The target was a PUA domain-containing protein from Nitrososphaerota.

Target sequence: MKYRKPARKERTLINRALNRWGAFEFFKGKLLMIQENASKIVCVMPAELEVITRMQPYHAGLAIGELKKQFVPSMAGADLFVRSGKRNEFYIIVNENAEKLVLYGRDIMGESIVEASDTLGENELVILLNSRLEAIGIGRTRFAGRSILQKGKVTVTTLNDAGYYLREEG

Starting binder sequence: MDEDDLTDEDIEKLAKKIVDFIKELDELDIMPKLRYPKDNPVDRKIVKRIKEEMLGRVFKNPETREKMLKLLD

Computed backbone of the complex, before any changes:
Amino acid sequence: MKYRKPARKERTLINRALNRWGAFEFFKGKLLMIQENASKIVCVMPAELEVITRMQPYHAGLAIGELKKQFVPSMAGADLFVRSGKRNEFYIIVNENAEKLVLYGRDIMGESIVEASDTLGENELVILLNSRLEAIGIGRTRFAGRSILQKGKVTVTTLNDAGYYLREEG
Amino acid sequence: MDEDDLTDEDIEKLAKKIVDFIKELDELDIMPKLRYPKDNPVDRKIVKRIKEEMLGRVFKNPETREKMLKLLD
Repeated sequence: MKYRKPARKERTLINRALNRWGAFEFFKGKLLMIQENASKIVCVMPAELEVITRMQPYHAGLAIGELKKQFVPSMAGADLFVRSGKRNEFYIIVNENAEKLVLYGRDIMGESIVEASDTLGENELVILLNSRLEAIGIGRTRFAGRSILQKGKVTVTTLNDAGYYLREEG
Repeated sequence: MDEDDLTDEDIEKLAKKIVDFIKELDELDIMPKLRYPKDNPVDRKIVKRIKEEMLGRVFKNPETREKMLKLLD
């Protein structure tokens, strides 16, 4: 696998994501690299391990997300952000019923959301948490503010979910 | 760069850094109970090869990478 340092625009997208989910502390003293093939995968590692990236490794560091038009966290990245960061308005807490549906790749009805900030906009990328504050998916809001909690409609679509690994494993 | 460019001391330092990083991740409890609910034991032969190649021929599988943490302790 080929690894390279992020370009300036790519670093901006990554830093925006770290700011979005309040995840700076873990990343102090760490190296961010792009594993590039058909897609751009952002990986984090100790800076001292940079030498390994030049030795054609199969994998190096922890893959935390993919760079598209914006940074989209992997489930490992979302978990890292929750565990190492400061929770803020870009996290949504869902109930047990929604958690089950998310694990099957299903979208979220407004009545199944326990907590969502009034400051969220439409089309915002969010990390989905269960009641134990564990990352269970990555979602995108369909509505803004209090409309995210409206009943009878899907208000958050699911992009990535923890159930993906369960379905892949069988 | 090639693994032949590394001394035994360099290899040991890198192995320690890999172990330290893996312990840091483990302390944050980011091992994926939901992401990998099945406990897939890594084949002993695969683990031995990964340990021998960790300085640039690391981790063919993210699951193997995380499980190697336990073996480097």

All structures and effects here were computed rather than measured, with each effect resting on how a predicted interface scored.

The first design, E3->V + Y36->F, was superior to the starting binder by the score. Binder loop position 3 lay against target M55 before and after, while F36 reached target A60 where the tyrosine had made no stable contact. Both swaps removed polar groups, which may have suited these nonpolar partners, but the binder also shifted and neither swap could be credited alone. This became the working design.

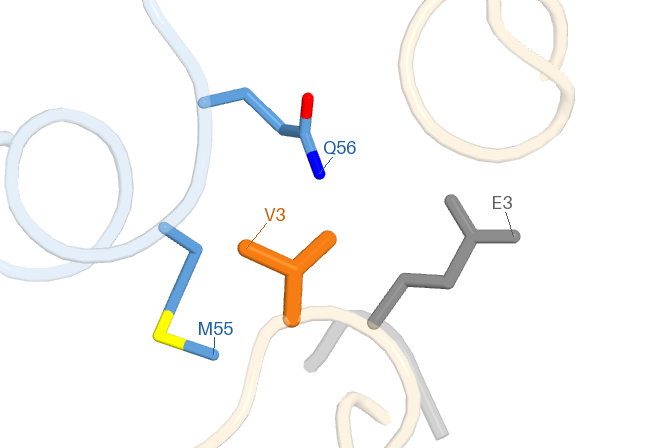
E3->V is shown near target M55 and Q56, with the old side chain in gray, the new one in orange and target residues in blue. Each close-up shows one of several predicted models, with close polar atoms joined by dashes; a bond that most other predictions lack is treated as absent in the text.

F21->K was predicted to impair binding severely. From the binder's first helix, F21 had nestled among target F26, K30, V44, M45 and P46, and with lysine the binder could not be placed reliably. A flexible, charged side chain was probably a poor substitute for an aromatic ring in this largely hydrophobic pocket.

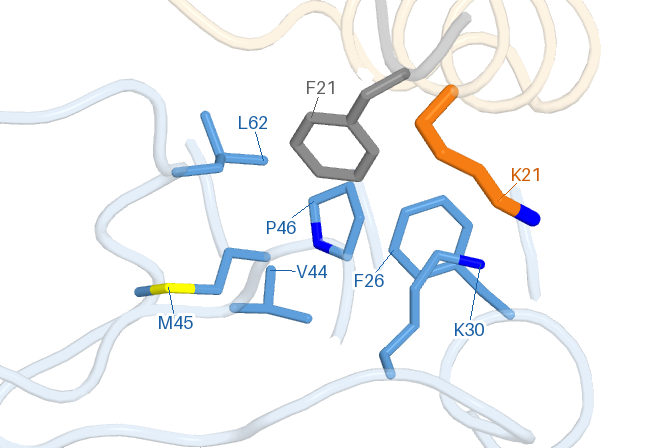
F21->K is overlaid on the earlier pose, among target F26, K30, V44, M45, P46 and L62.

The swap E24->R was computed to be strongly unfavorable. Binder E24, in the same helix, had rested against target F26 and formed a salt bridge with target K30. The variant had no dependable pose, plausibly because reversing the charge turned that attraction into repulsion.

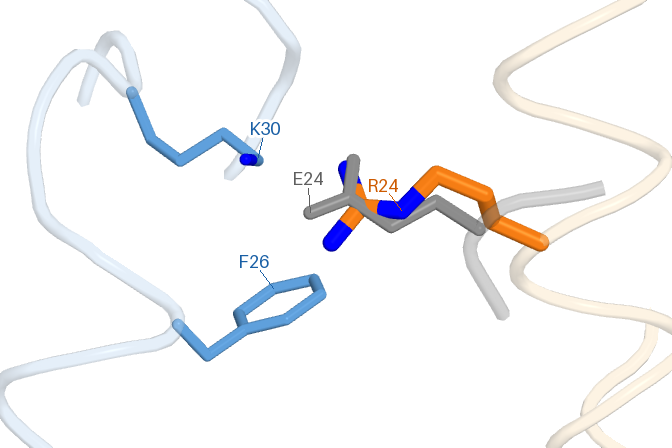
E24->R is shown with target F26 and K30.

K17->R + I46->W was far inferior by the score. Binder K17 had contacted target E48, and I46, in the binder's second helix, had contacted target I52. Either larger side chain might have crowded the interface, but the resulting pose was too uncertain to show this, and the swaps were not tested separately.

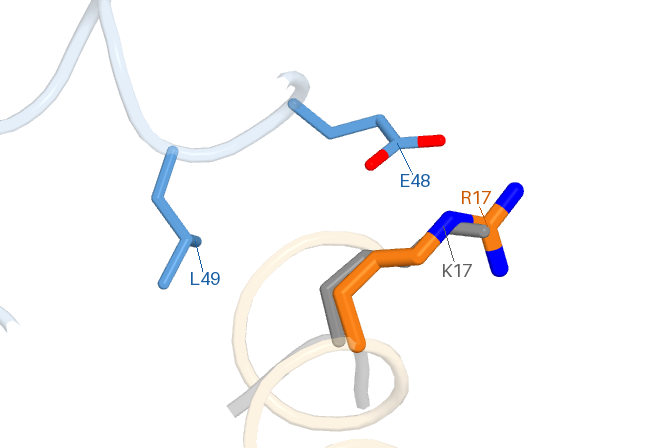
K17->R appears beside target E48 and L49.

L34->S was predicted to be highly damaging. This binder loop leucine had covered target G61, and with serine no trustworthy arrangement of the complex emerged. Glycine leaves room for a partner's side chain to approach the backbone, and a small polar residue probably left that space unfilled.

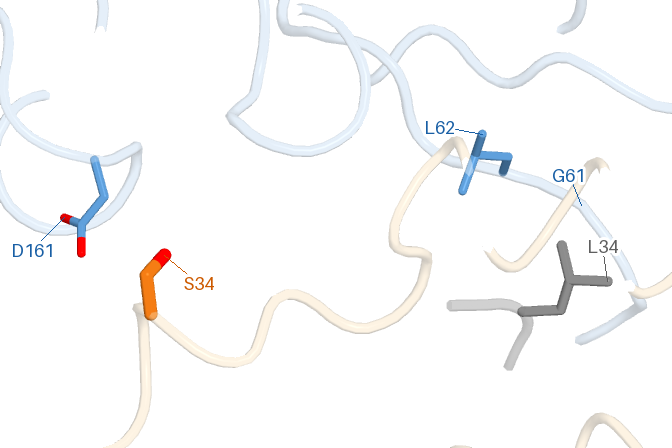
L34->S is superimposed on the earlier pose, with target G61, L62 and D161.

D43->V was predicted to improve binding greatly. The aspartate, in the binder's second helix, had no consistent partner, whereas valine met target M55. Elsewhere, binder V3, F21 and I30 gained contacts with target V51, G61 and L62, respectively, although binder L34 lost its contact with G61. Replacing a charge beside the methionine with a nonpolar group likely extended the hydrophobic interface. The swap was carried into the working design.

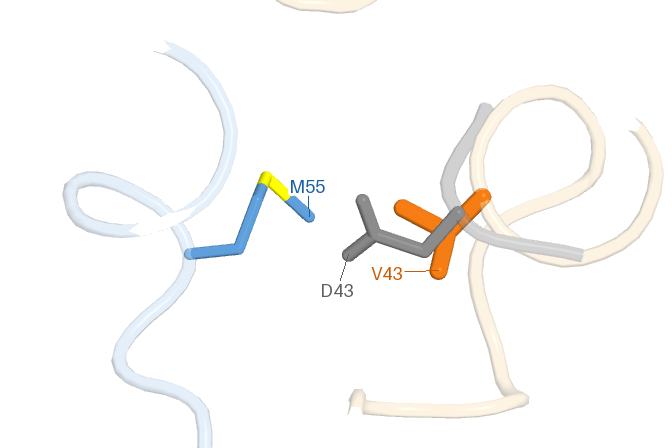
D43->V is shown beside target M55, with the old binder overlaid on the new pose.

The next design, L34->F, was computed to be favorable. In the working design the leucine touched only target A60, but phenylalanine spanned target L49, I52, A60 and G61. Binder V3 and L14 also exchanged some partners. The ring appeared to fill a hydrophobic hollow more completely, consistent with the poor result for serine, and F34 was retained.

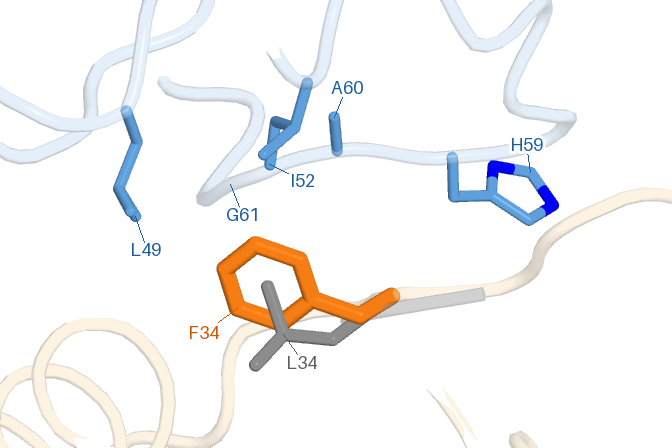
L34->F is drawn among target L49, I52, H59, A60 and G61.

By the score, R35->T + F36->Y was inferior to the working design. Binder T35 kept the backbone hydrogen bonds to target Y58 and H59, and traded packing against H59 for additional hydrogen bonds to it. Binder Y36 touched target I52, M55 and P57, as F36 had by this stage, while binder K33 lost its backbone bond to target A60. A hydroxyl in nonpolar surroundings or reduced cover of the histidine could have been costly, but the two effects were not separated.

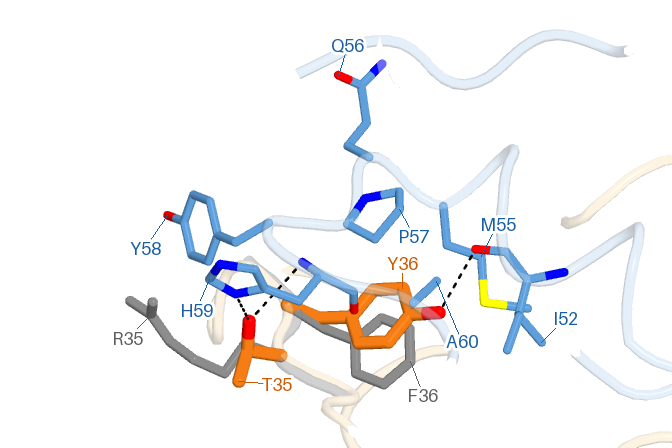
R35->T + F36->Y is shown with target I52, M55, Q56, P57, Y58, H59 and A60.

R35->W was predicted to be tolerated, with no clear gain, and was not adopted. Like arginine, tryptophan lay against target Y58 and H59 and bonded to both through the backbone. This binder position therefore did not seem to need a positive charge.

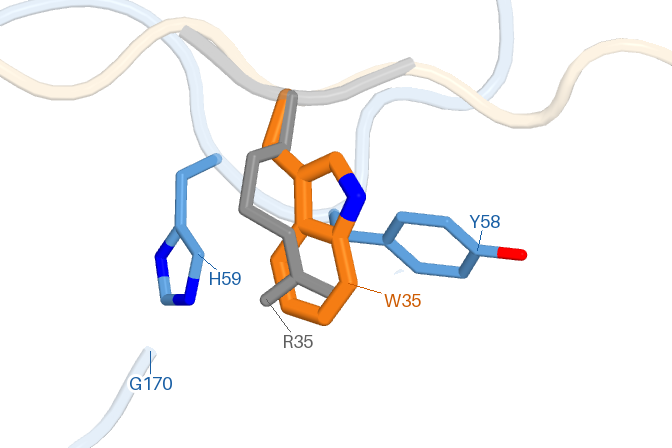
R35->W appears with target Y58, H59 and G170.

K33->I left the score essentially unchanged, and the binder kept its lysine. Isoleucine preserved the contact with target H59 and the backbone bond to target G61, but not the one to A60. That single bond was apparently dispensable here, so its loss alone was unlikely to explain the result for R35->T + F36->Y.

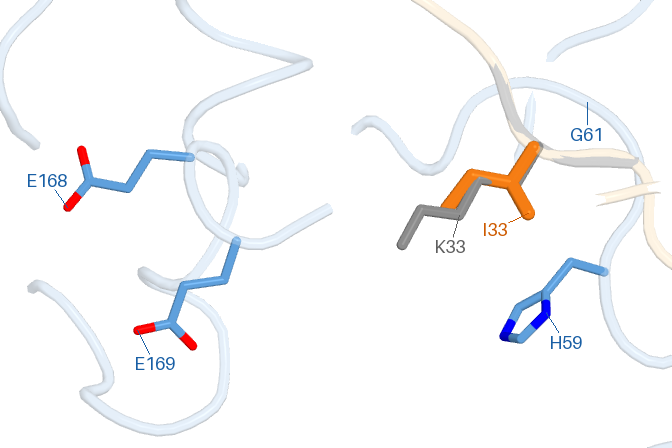
K33->I is shown near target H59, G61, E168 and E169.

The swap V3->I was computed to be neutral and was set aside. Near the binder's N-terminus, both side chains leaned on target R54 and M55, so the extra methyl group found no new partner. An added contact between binder K33 and target G170 brought no evident benefit.

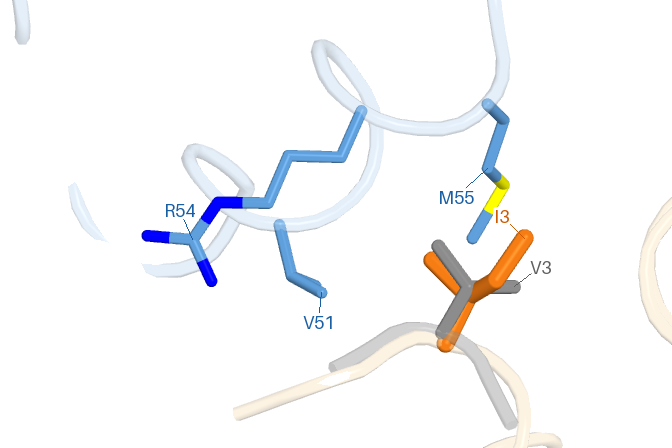
V3->I is drawn with target V51, R54 and M55.

I30->L was neither superior nor inferior by the score, and I30 remained. In this binder loop, leucine still reached target D79 and L80 but no longer L62. Binder F21 lost target G61, while binder L28 gained target F26. The site seemed to accept either branching pattern in a hydrophobic side chain of this size.

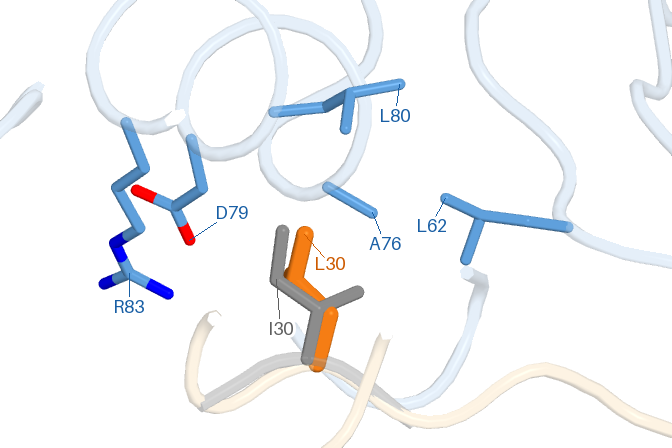
I30->L is shown among target L62, A76, D79, L80 and R83.

A large impairment of binding was predicted for I18->A + F34->I. Binder I18, in the first helix, and F34 had converged on target L49 and I52. Afterward, A18 only grazed target L49, I34 made marginal contact with target H59 and G61, and binder K17 lost target P46 and L49. Shrinking both side chains probably hollowed out a shared hydrophobic cluster, although the share due to each was unknown.

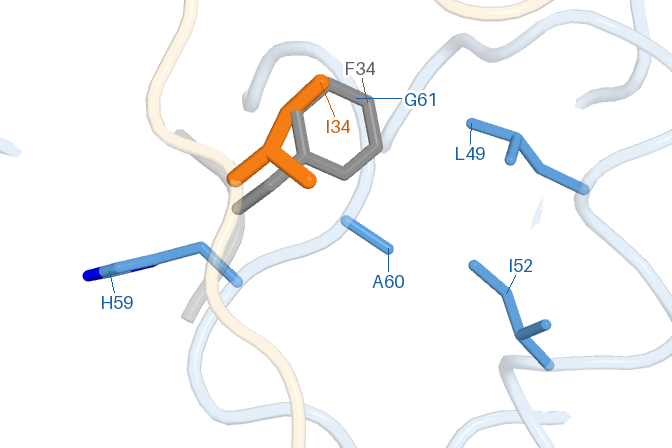
F34->I appears with target L49, I52, H59, A60 and G61.

For K33->R, the computed effect was negligible, and the working design stayed as it was. Arginine reproduced the contact with target H59 and both backbone bonds to target A60 and G61. Together with the isoleucine variant, this suggested that side-chain identity mattered little at binder position 33.

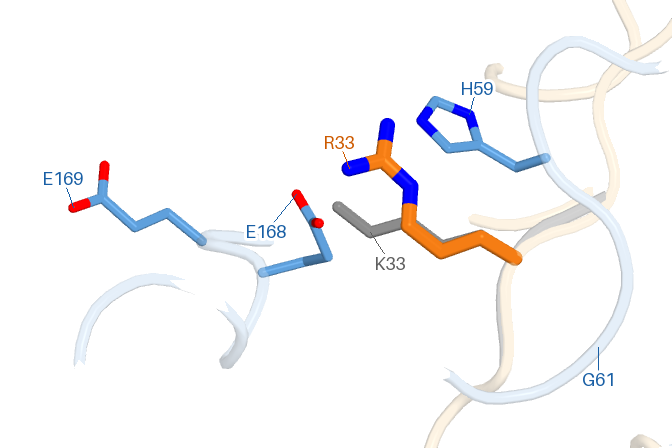
K33->R is drawn near target H59, G61, E168 and E169.

P32->I was computed to be unfavorable. Both residues sat against target G61 and L62, but with isoleucine the neighboring binder K33 lost its backbone bonds to both target A60 and G61, and binder F21 also parted from G61. Proline restricts backbone rotation and may have held the loop in a shape suited to pairing with the target.

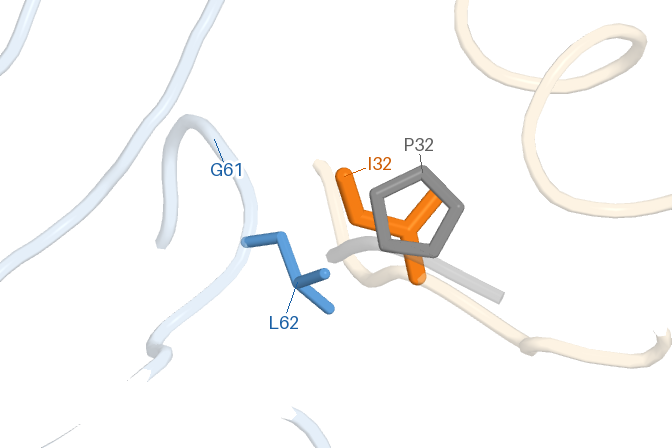
P32->I is shown beside target G61 and L62.

V3->I + V58->S was predicted to be tolerated without being advantageous. Binder I3 again met target R54 and M55, while binder loop position 58 had no persistent target contact as either valine or serine. The unchanged contacts matched the neutral outcome, and neither swap was kept.

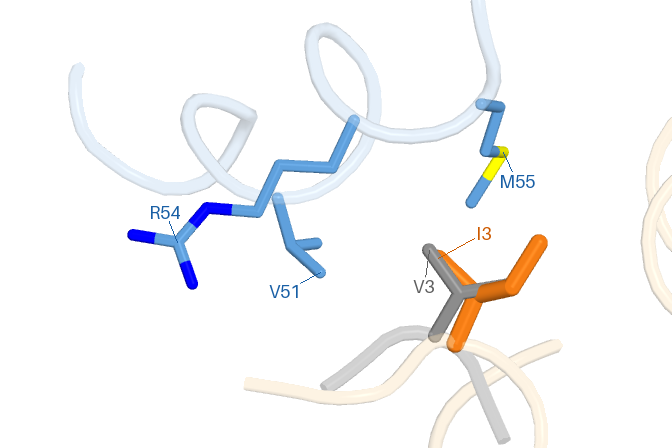
V3->I appears alongside target V51, R54 and M55.

The best design overall carried E3->V + L34->F + Y36->F + D43->V. It was far superior to the starting binder by the score, and its interface was predicted with confidence.

Final binder sequence: MDVDDLTDEDIEKLAKKIVDFIKELDELDIMPKFRFPKDNPVVRKIVKRIKEEMLGRVFKNPETREKMLKLLD

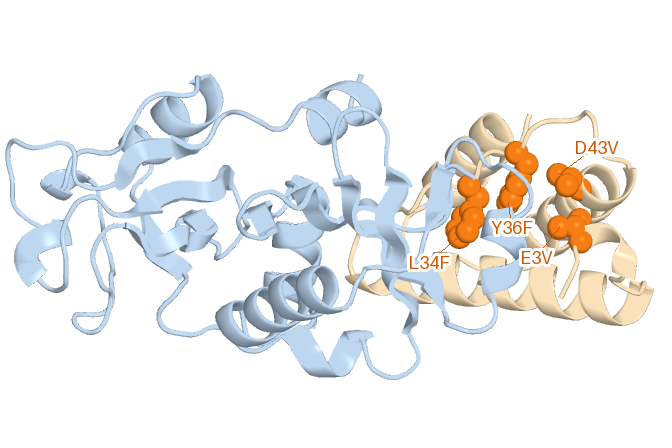
The final complex is shown with the target in pale blue, the binder in pale orange and the side chains that differ from the start as orange spheres.

Taken together, the predictions favored a broad hydrophobic interface supported by complementary charges. On the binder's first helix, this meant an aromatic F21 in the pocket around target F26, V44, M45 and P46, and an acidic E24 opposite target K30, with binder K17 also pairing with target E48. Bulky nonpolar residues at binder positions 18 and 34 covered target L49 and I52, with phenylalanine preferred at 34. Target M55 was best surrounded by nonpolar binder residues, most clearly V43, accompanied by V3, F36 and I46. The binder loop did better with proline than isoleucine at 32, and its backbone paired with target Y58 through G61 using positions 33 and 35, where side chains could vary.

The predictions disfavored positive charge at binder positions 21 and 24, aspartate at 43 and a small polar residue at 34. They also argued against enlarging 17 and 46 together, shrinking 18 and 34 together, or combining threonine at 35 with tyrosine at 36.